# Side-chain chemistry at a nanobody interface with a DUF7674 protein

A binder for this site on the DUF7674 domain-containing protein from Bacteroidota must cover exposed hydrophobic side chains while satisfying the polar and charged groups among them. Burying the former is generally favorable, whereas taking water from the latter is costly unless the binder supplies new partners.

Target sequence: MKNQVTTVYKQAERFAEITKKAIITGNITRAKKCLDLAERLFATGSQETKNAISNVYIFSVSSFMELRHCSISNLFPKLLKAEYIKQINTSGV

Starting nanobody (VHH) sequence: QVQLQESGGGLVQAGGSLRLSCAVSGITFSNAHLYWYRQAPGKQRELVAIITSDGKPKYADSAKGRFTISRDNTKNTVYLQMDNLKPEDTAVYYCNAHFNSKRYWGQGTQVTVSS

The predicted pose of the binder on its target:
């Protein structure tokens, strides 16, 4: 469990960096293709893959966009956007 | 029972400094990413700074050079040192923790910067 989660998390980190680079360089077409692939992995992947997309990929890309005041709602596809909204609206109570 | 408790807010004159603290319980703090957000009256909430679980800080442009985020994993506490404060920094500041695919919010602490 722990070793598999670490490996999948490292892959999600690399993928997030590729996505962020596409955003930085203004290549919105490539950024959307990356996000579409991430959405497919989130939708159809194992629980470990879903966790990696949620905890690593969405965290990394959304945090990057928030710091730059870029619109997540305009860029994220439906499932990733829903997961991000769910996460940010979570309360500790 | 996840709890985030901000403190350190208050009234300060422009050019002054404040240090915000947020004590976190109910999660494995060392594995969490920590955020400071702020919301000024009539404005949307905005992200100010992040510190990742491995200790790497990241800042919004409005905070760079004036604010410093840090964490103390032995005290389960994240900090925001705010220097050279300006009236536009007046807002409620919120602590947020990302742990295990969930984001947990504190209640907020008011920072008021007078001219």
């Amino acid at each position: 469990m722990k070793n598999q989660v670490t490996t999948v998390y490292k892959q999600a980190e690399r993928f997030a960096e590729i996505t962020k680079k596409a955003i930085i360089t203004g290549n919105i077409t490539r950024a959307k293709k990356c996000l579409d692939l991430a959405e497919r992995l989130f939708a159809t992947g194992s629980q470990e893959t879903k966790n990696a997309i949620s905890n690593v990929y969405i965290f990394s890309v959304s945090s990057f966009m928030e710091l730059r005041h870029c619109s997540i709602s305009n860029l994220f596809p439906k499932l990733l956007k829903a997961e991000y909204i769910k996460q940010i609206n979570t309360s500790g109570v | 029972q996840v709890q985030l408790q901000e403190s350190g807010g208050g009234l300060v004159q422009a050019g002054g400094s404040l240090r915000l603290s947020c004590a976190v319980s109910g999660i494995t703090f060392s594995n969490a990413h920590l955020y400071w957000y702020r919301q000024a009256p009539g404005k949307q909430r905005e992200l100010v700074a992040i510190i990742t679980s491995d200790g790497k800080p990241k800042y919004a442009d409005s905070a760079k050079g004036r604010f410093t985020i840090s964490r103390d994993n032995t005290k389960n506490t994240v900090y925001l040192q705010m220097d050279n404060l300006k009236p536009e920094d007046t807002a409620v500041y919120y602590c947020n923790a990302h742990f295990n695919s969930k984001r947990y919010w504190g209640q907020g602490t008011q920072v008021t910067v007078s001219s």

Residues are numbered sequentially along each chain, not by an antibody scheme. Nothing here is measured: structures and outcomes alike are computed predictions.

## The starting interface

The site is largely helical, with a loop running through target Thr90, Ser91 and Gly92. Binder His33 and Tyr35 in CDR1 and His98 in CDR3 gather around target Phe59, and Tyr35 also hydrogen-bonds to target Ser63. Binder Tyr37, Leu47, Ile50 and Lys58 cover target Glu66 and Leu67 between them. The binder segment from Ser101 to Trp105 reaches target Ser54 and Asn55, then Gln87, Ile88 and the loop. Each mutant is built on the best design so far and compared with it.

## CDR3 and the edge of CDR2

S101A is predicted to impair binding to the target. In CDR3, Ser101 hydrogen-bonds to target Ser54 and Asn55 and also makes a backbone hydrogen bond to Asn55. Alanine lacks the hydroxyl and here loses the backbone bond too, merely resting against Asn55. Leaving this polar patch without a partner probably accounts for the cost, and the starting design is retained.

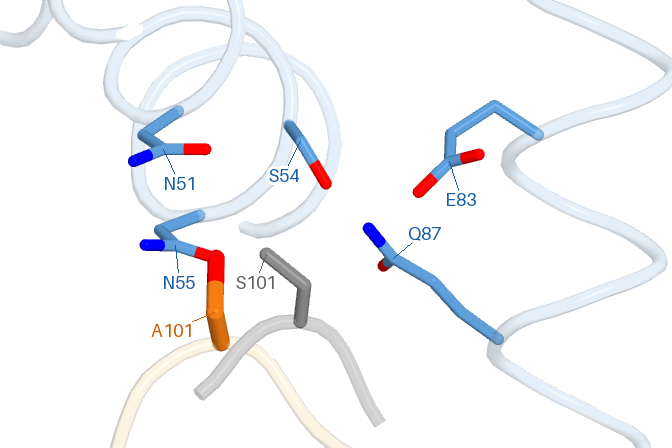
Binder mutation S101A, with the old side chain in gray, the new one in orange, and target Asn51, Ser54, Asn55, Glu83 and Gln87 in blue. Dashes in these pictures mark polar contacts in a single prediction; the discussion ignores those that don't recur across predictions.

Next to the starting design, the K102R mutant is predicted to bind better. This CDR3 residue lies against target Thr90 as either lysine or arginine. Arginine preserves the positive charge and spreads it over a broader, planar group, but the unchanged contact does not explain the gain. K102R is carried forward.

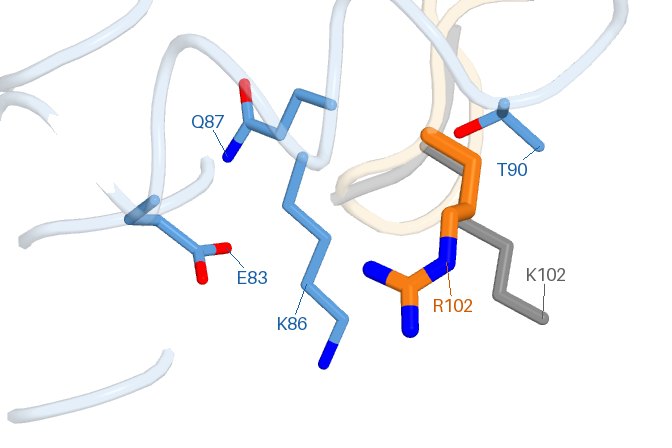
Binder mutation K102R with target Glu83, Lys86, Gln87 and Thr90.

For K58R, predicted affinity is essentially unaltered. Lys58 in CDR2 rests on target Leu67 and sits near the like charge of target Lys20. Arginine is no longer close to that lysine, but it only grazes Leu67, so reduced repulsion and poorer packing may offset each other. Lys58 stays.

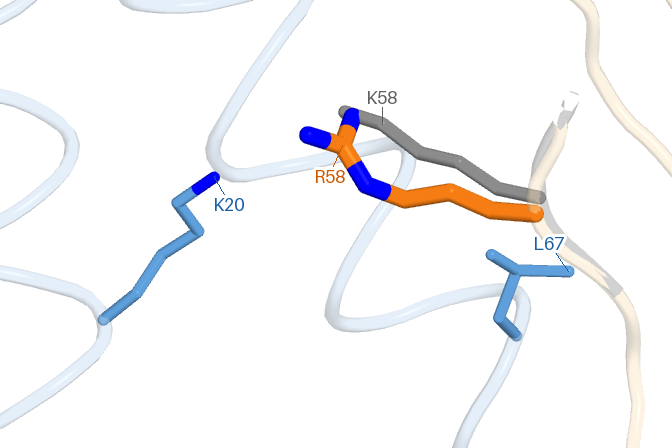
Binder mutation K58R with target Lys20 and Leu67.

S101T weakens the modelled binding. Although threonine retains a hydroxyl, it reproduces neither serine's hydrogen bonds to target Ser54 and Asn55 nor the backbone bond, and simply leans on Asn55 as alanine does. Its branched side chain may disturb the local geometry, a reminder that a polar group helps only when suitably oriented. The mutation is set aside.

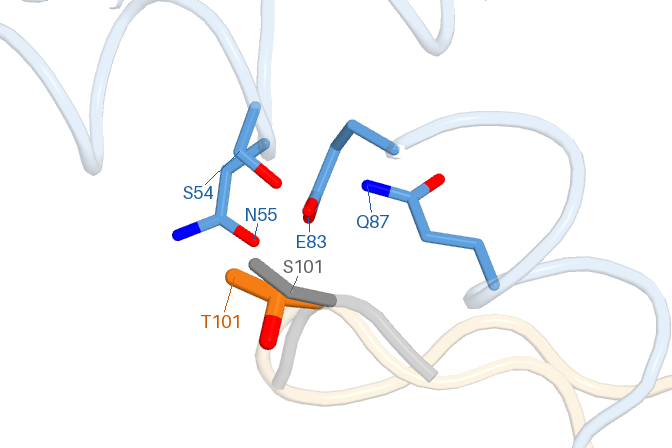
Binder mutation S101T with target Ser54, Asn55, Glu83 and Gln87.

## The loops around target Phe59 and Asn55

Compared with the best design so far, the H98F mutant is expected to bind better. His98 in CDR3 touches only target Phe59, whereas phenylalanine also reaches target Asn55 and Gln87. Elsewhere, binder Arg103 gains a salt bridge to target Glu66. The larger, less polar ring plausibly fills the space between these helical residues more completely and may help seat the rest of CDR3. H98F joins K102R.

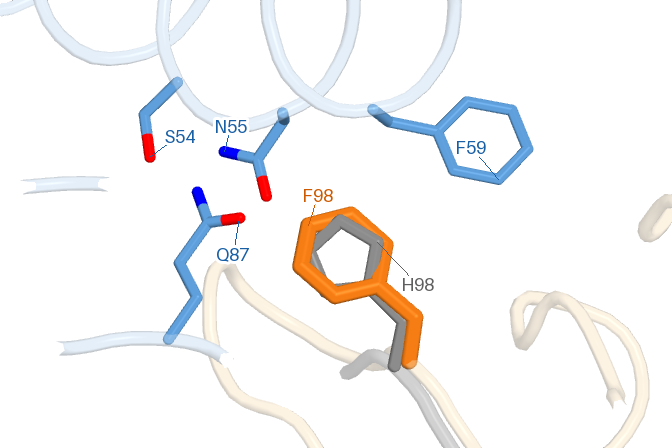
Binder mutation H98F with target Ser54, Asn55, Phe59 and Gln87.

For H33Y/Y104S, predicted affinity is severely compromised. Beforehand, His33 in CDR1 contacts target Phe59, and Tyr104 in CDR3 lies across target Thr90 and Gly92. The mutant cannot be placed reliably on the target, so its contacts are unknown. A larger ring at 33 could crowd Phe59, and serine at 104 could leave the loop uncovered, but their effects cannot be separated. Neither mutation is kept.

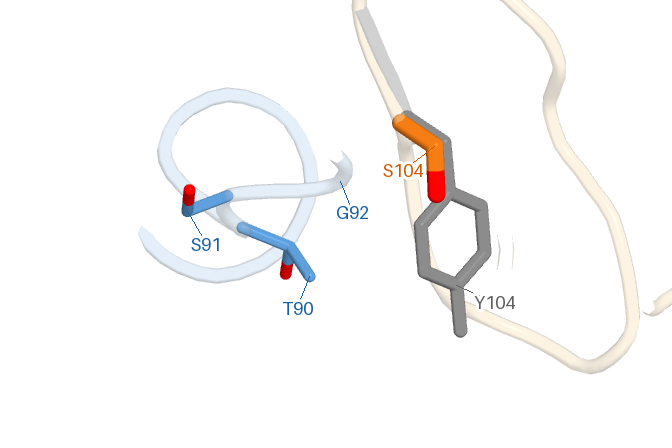
Binder mutation Y104S, with the mutant laid onto the earlier design's pose, beside target Thr90, Ser91 and Gly92.

S101A, now made alongside Phe98 and Arg102, leaves predicted binding about where it is. The hydroxyl's bonds to target Ser54 and Asn55 disappear again, but this time the backbone hydrogen bond to Asn55 survives. Both earlier substitutions at 101 lose that bond and fare worse, which suggests that the backbone interaction matters more than the hydroxyl. A mutation's effect can thus depend on its surroundings. Ser101 is retained.

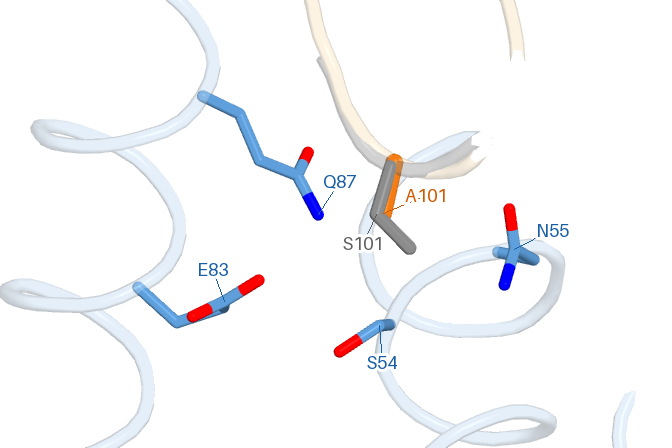
Binder mutation S101A with target Ser54, Asn55, Glu83 and Gln87.

The N31S mutant is computed to bind about as well as the best design so far. Neither asparagine nor serine at this CDR1 position makes a lasting contact with the target, so exchanging these small polar residues presumably leaves the interface undisturbed. The mutation is not adopted.

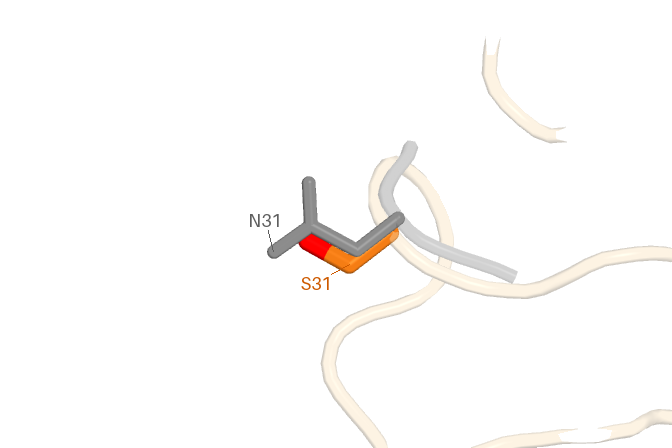
Binder mutation N31S, with no target residue near enough to be drawn.

Predicted affinity for F98M is greatly reduced. Methionine keeps the contact with target Phe59 but gives up those with Asn55 and Gln87, and the salt bridge between binder Arg103 and target Glu66 is lost. Binder Arg102 is no longer near the like charge of target Lys86, but any relief is evidently insufficient. A flexible hydrophobic chain appears to be a poor substitute for a broad, rigid ring. Phe98 stays.

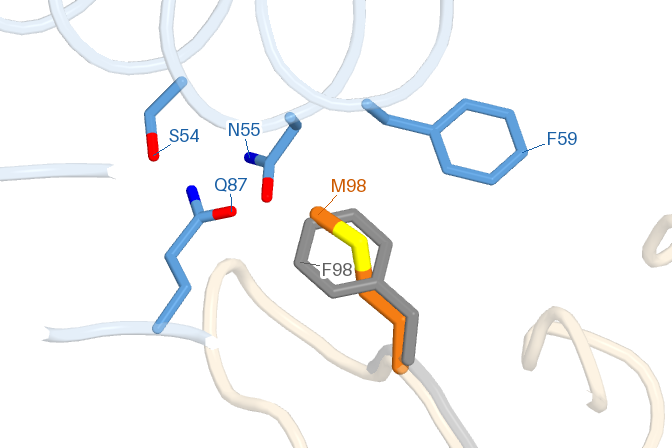
Binder mutation F98M with target Ser54, Asn55, Phe59 and Gln87.

F98T sharply impairs predicted binding. Where phenylalanine spans target Asn55, Phe59 and Gln87, the threonine mutant yields no dependable arrangement of the complex. A short, branched, partly polar side chain is probably unable to fill the same space, although there are no new contacts against which to check this. The mutation is discarded.

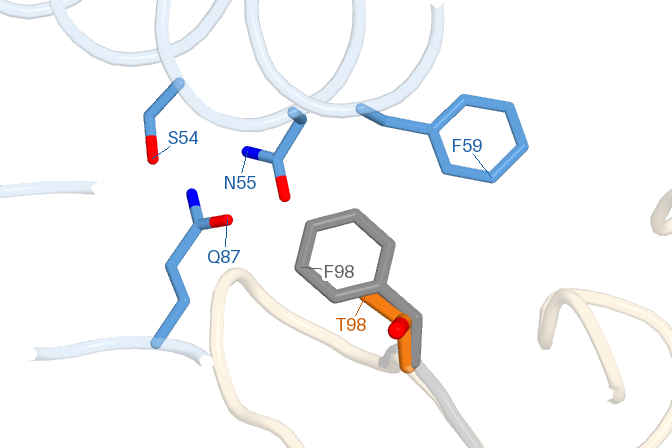
Binder mutation F98T, laid onto the earlier design's pose, with target Ser54, Asn55, Phe59 and Gln87.

Relative to the best design so far, the T52L mutant is predicted to bind worse. Thr52 in CDR2 only brushes target Phe59. Leucine packs against that ring, and binder Lys58 regains contact with target Leu67. These added contacts do not explain the decline, and they show that more hydrophobic contact need not make a better design. Thr52 is kept.

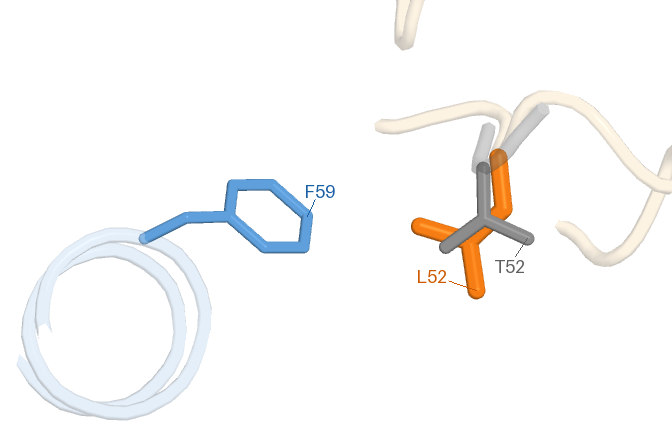
Binder mutation T52L with target Phe59.

For F98L, computed affinity falls steeply. Like methionine, leucine touches target Phe59 but misses Asn55 and Gln87. Binder Tyr104 also loses target Gly92, and binder Arg102 is no longer close to target Lys86. The salt bridge from binder Arg103 is not lost here, so the likelier fault shared by methionine and leucine is their limited coverage. Hydrophobicity alone seems insufficient, and Phe98 remains.

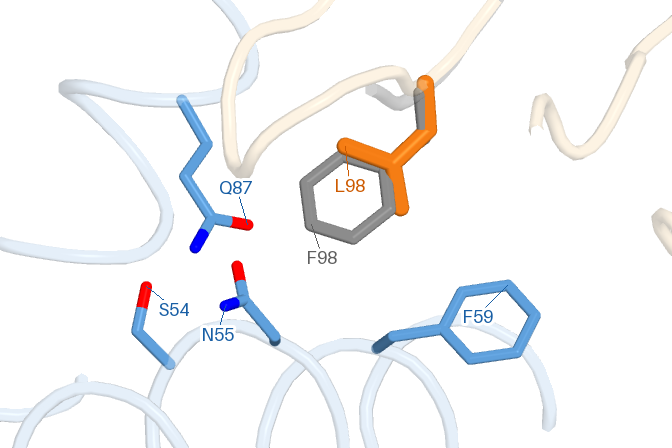
Binder mutation F98L with target Ser54, Asn55, Phe59 and Gln87.

## CDR2 and the flanks of CDR1 and CDR3

K58G/S101A improves predicted binding to the target. Glycine at 58 removes the positive charge near target Lys20 and only skims Leu67, while Ala101 keeps the backbone hydrogen bond to target Asn55 without serine's side-chain bonds. The contacts of CDR2 also shift: binder Ile50 exchanges target Ser63 for Phe59, and binder Thr52 settles against the same ring.

Because S101A alone is neutral in this background, the gain probably depends on K58G, by itself or in concert with alanine. Relief of repulsion may not be the whole reason, since K58R also avoids target Lys20 without benefit. Glycine's small size and flexibility may additionally let CDR2 close on Phe59. Both mutations are carried forward.

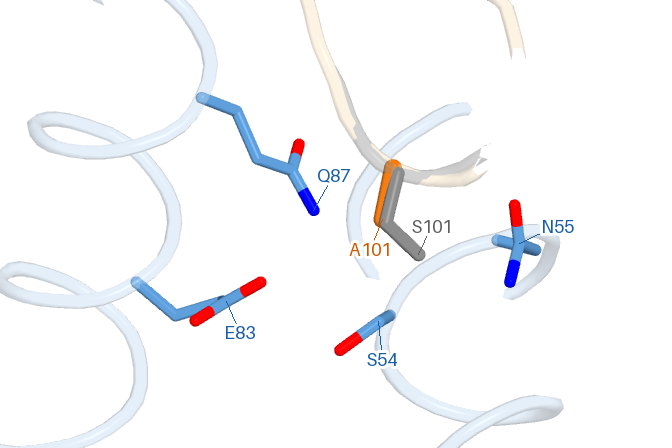
Binder mutation S101A with target Ser54, Asn55, Glu83 and Gln87.

Next to the best design so far, the N31S/F99L mutant is expected to bind about equally well. Neither position 31 in CDR1 nor position 99 in CDR3 engages the target persistently, before or after mutation. Binder Ala101 picks up a contact with target Gln87, to no apparent advantage. The pair is not retained.

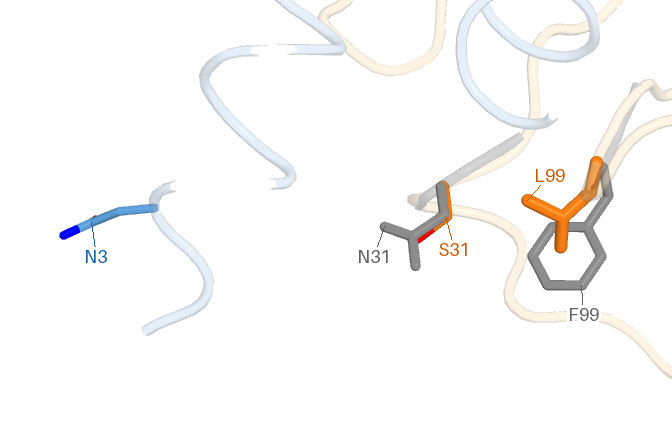
Binder mutations N31S/F99L with target Asn3.

Predicted affinity for F99L alone is effectively unchanged. Leucine, like the phenylalanine it replaces, has no stable target contact, and binder Ala101 again meets target Gln87. The same substitution is very costly at the adjacent position 98, probably because that ring engages the target and this one does not. Phe99 stays.

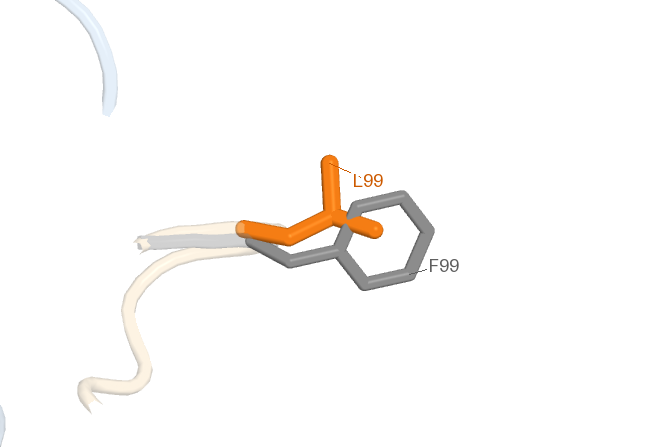
Binder mutation F99L, with no target residue near enough to be drawn.

H33V/R103V greatly weakens the modelled binding. His33 contacts target Phe59, while Arg103 in CDR3 forms the salt bridge to target Glu66, lies along Gln87 and Ile88, and pairs its backbone with that of Gln87. No trustworthy complex emerges for the mutant. Valine supplies neither a ring at 33 nor length and charge at 103, so either change or both could be responsible. Both are rejected.

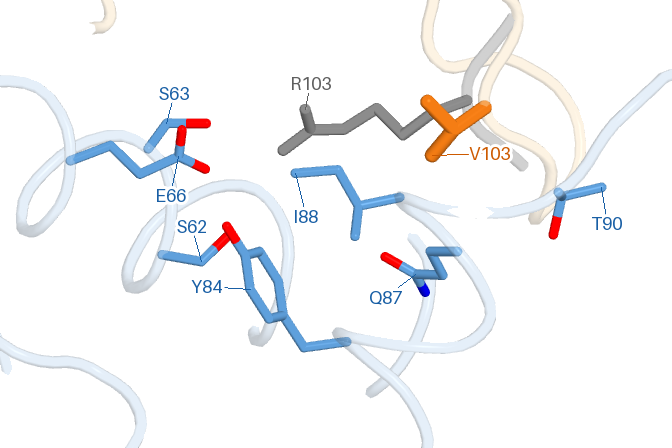
Binder mutation R103V, with the mutant laid onto the earlier design's pose, among target residues including Glu66, Tyr84, Gln87 and Ile88.

Set against the best design so far, which now contains Gly58 and Ala101, the N31S mutant is again predicted to bind about equally well. Position 31 still makes no consistent contact with the target as either residue, in keeping with a peripheral role. Asn31 is retained.

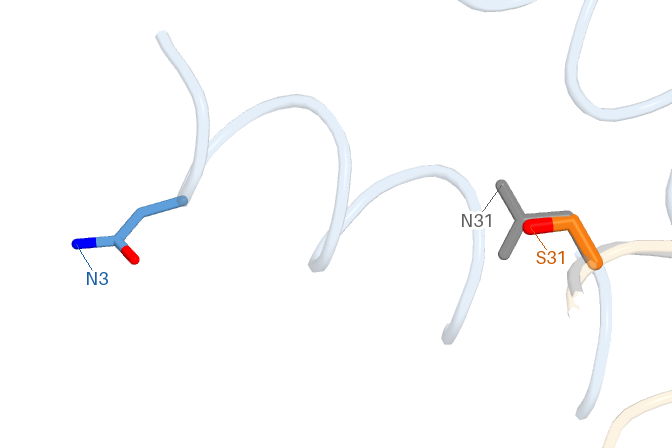
Binder mutation N31S with target Asn3.

## The assembled interface

The best design overall carries K58G/H98F/S101A/K102R. It is predicted to bind far better than the starting nanobody, and its interface is modelled with confidence.

Final sequence: QVQLQESGGGLVQAGGSLRLSCAVSGITFSNAHLYWYRQAPGKQRELVAIITSDGKPGYADSAKGRFTISRDNTKNTVYLQMDNLKPEDTAVYYCNAFFNARRYWGQGTQVTVSS

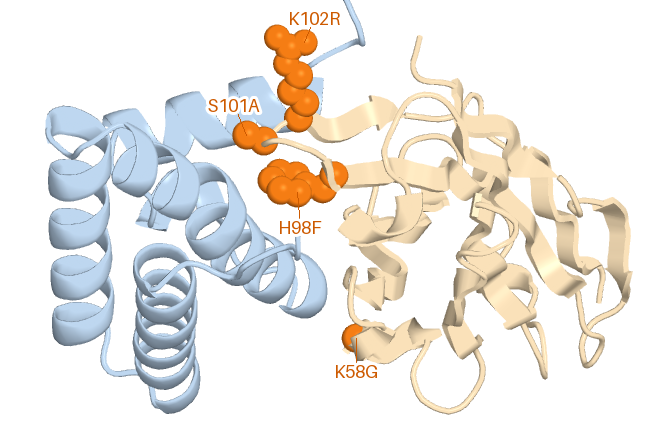
The whole final complex, with the target in pale blue, the binder in pale orange, and side chains that differ from the start as orange spheres.

The predictions favor a binder that encloses target Phe59, here with His33, Tyr35, Ile50, Thr52 and Phe98. The clearest preference is for a large, nonpolar aromatic ring at binder position 98 that also reaches target Asn55 and Gln87. Around this center, binder Tyr37 and the long, cationic Arg103 partner target Glu66, binder Leu47 covers Glu66 and Leu67, binder Trp105 holds target Ile88, and binder Tyr104 rests on target Gly92. The roles of Tyr35 and the framework residues rest on modelled contacts alone, since none is mutated.

At the binder's margins, the predictions favor arginine over lysine at 102, a small residue at 101 that preserves the backbone bond to target Asn55, and glycine at 58 in the company of Ala101. Positions 31 and 99 tolerate the substitutions tried but gain nothing from them. The changes to avoid are methionine, leucine or threonine at 98, leucine at 52, substitutions at 101 that break the backbone bond, and the paired replacements H33Y/Y104S and H33V/R103V.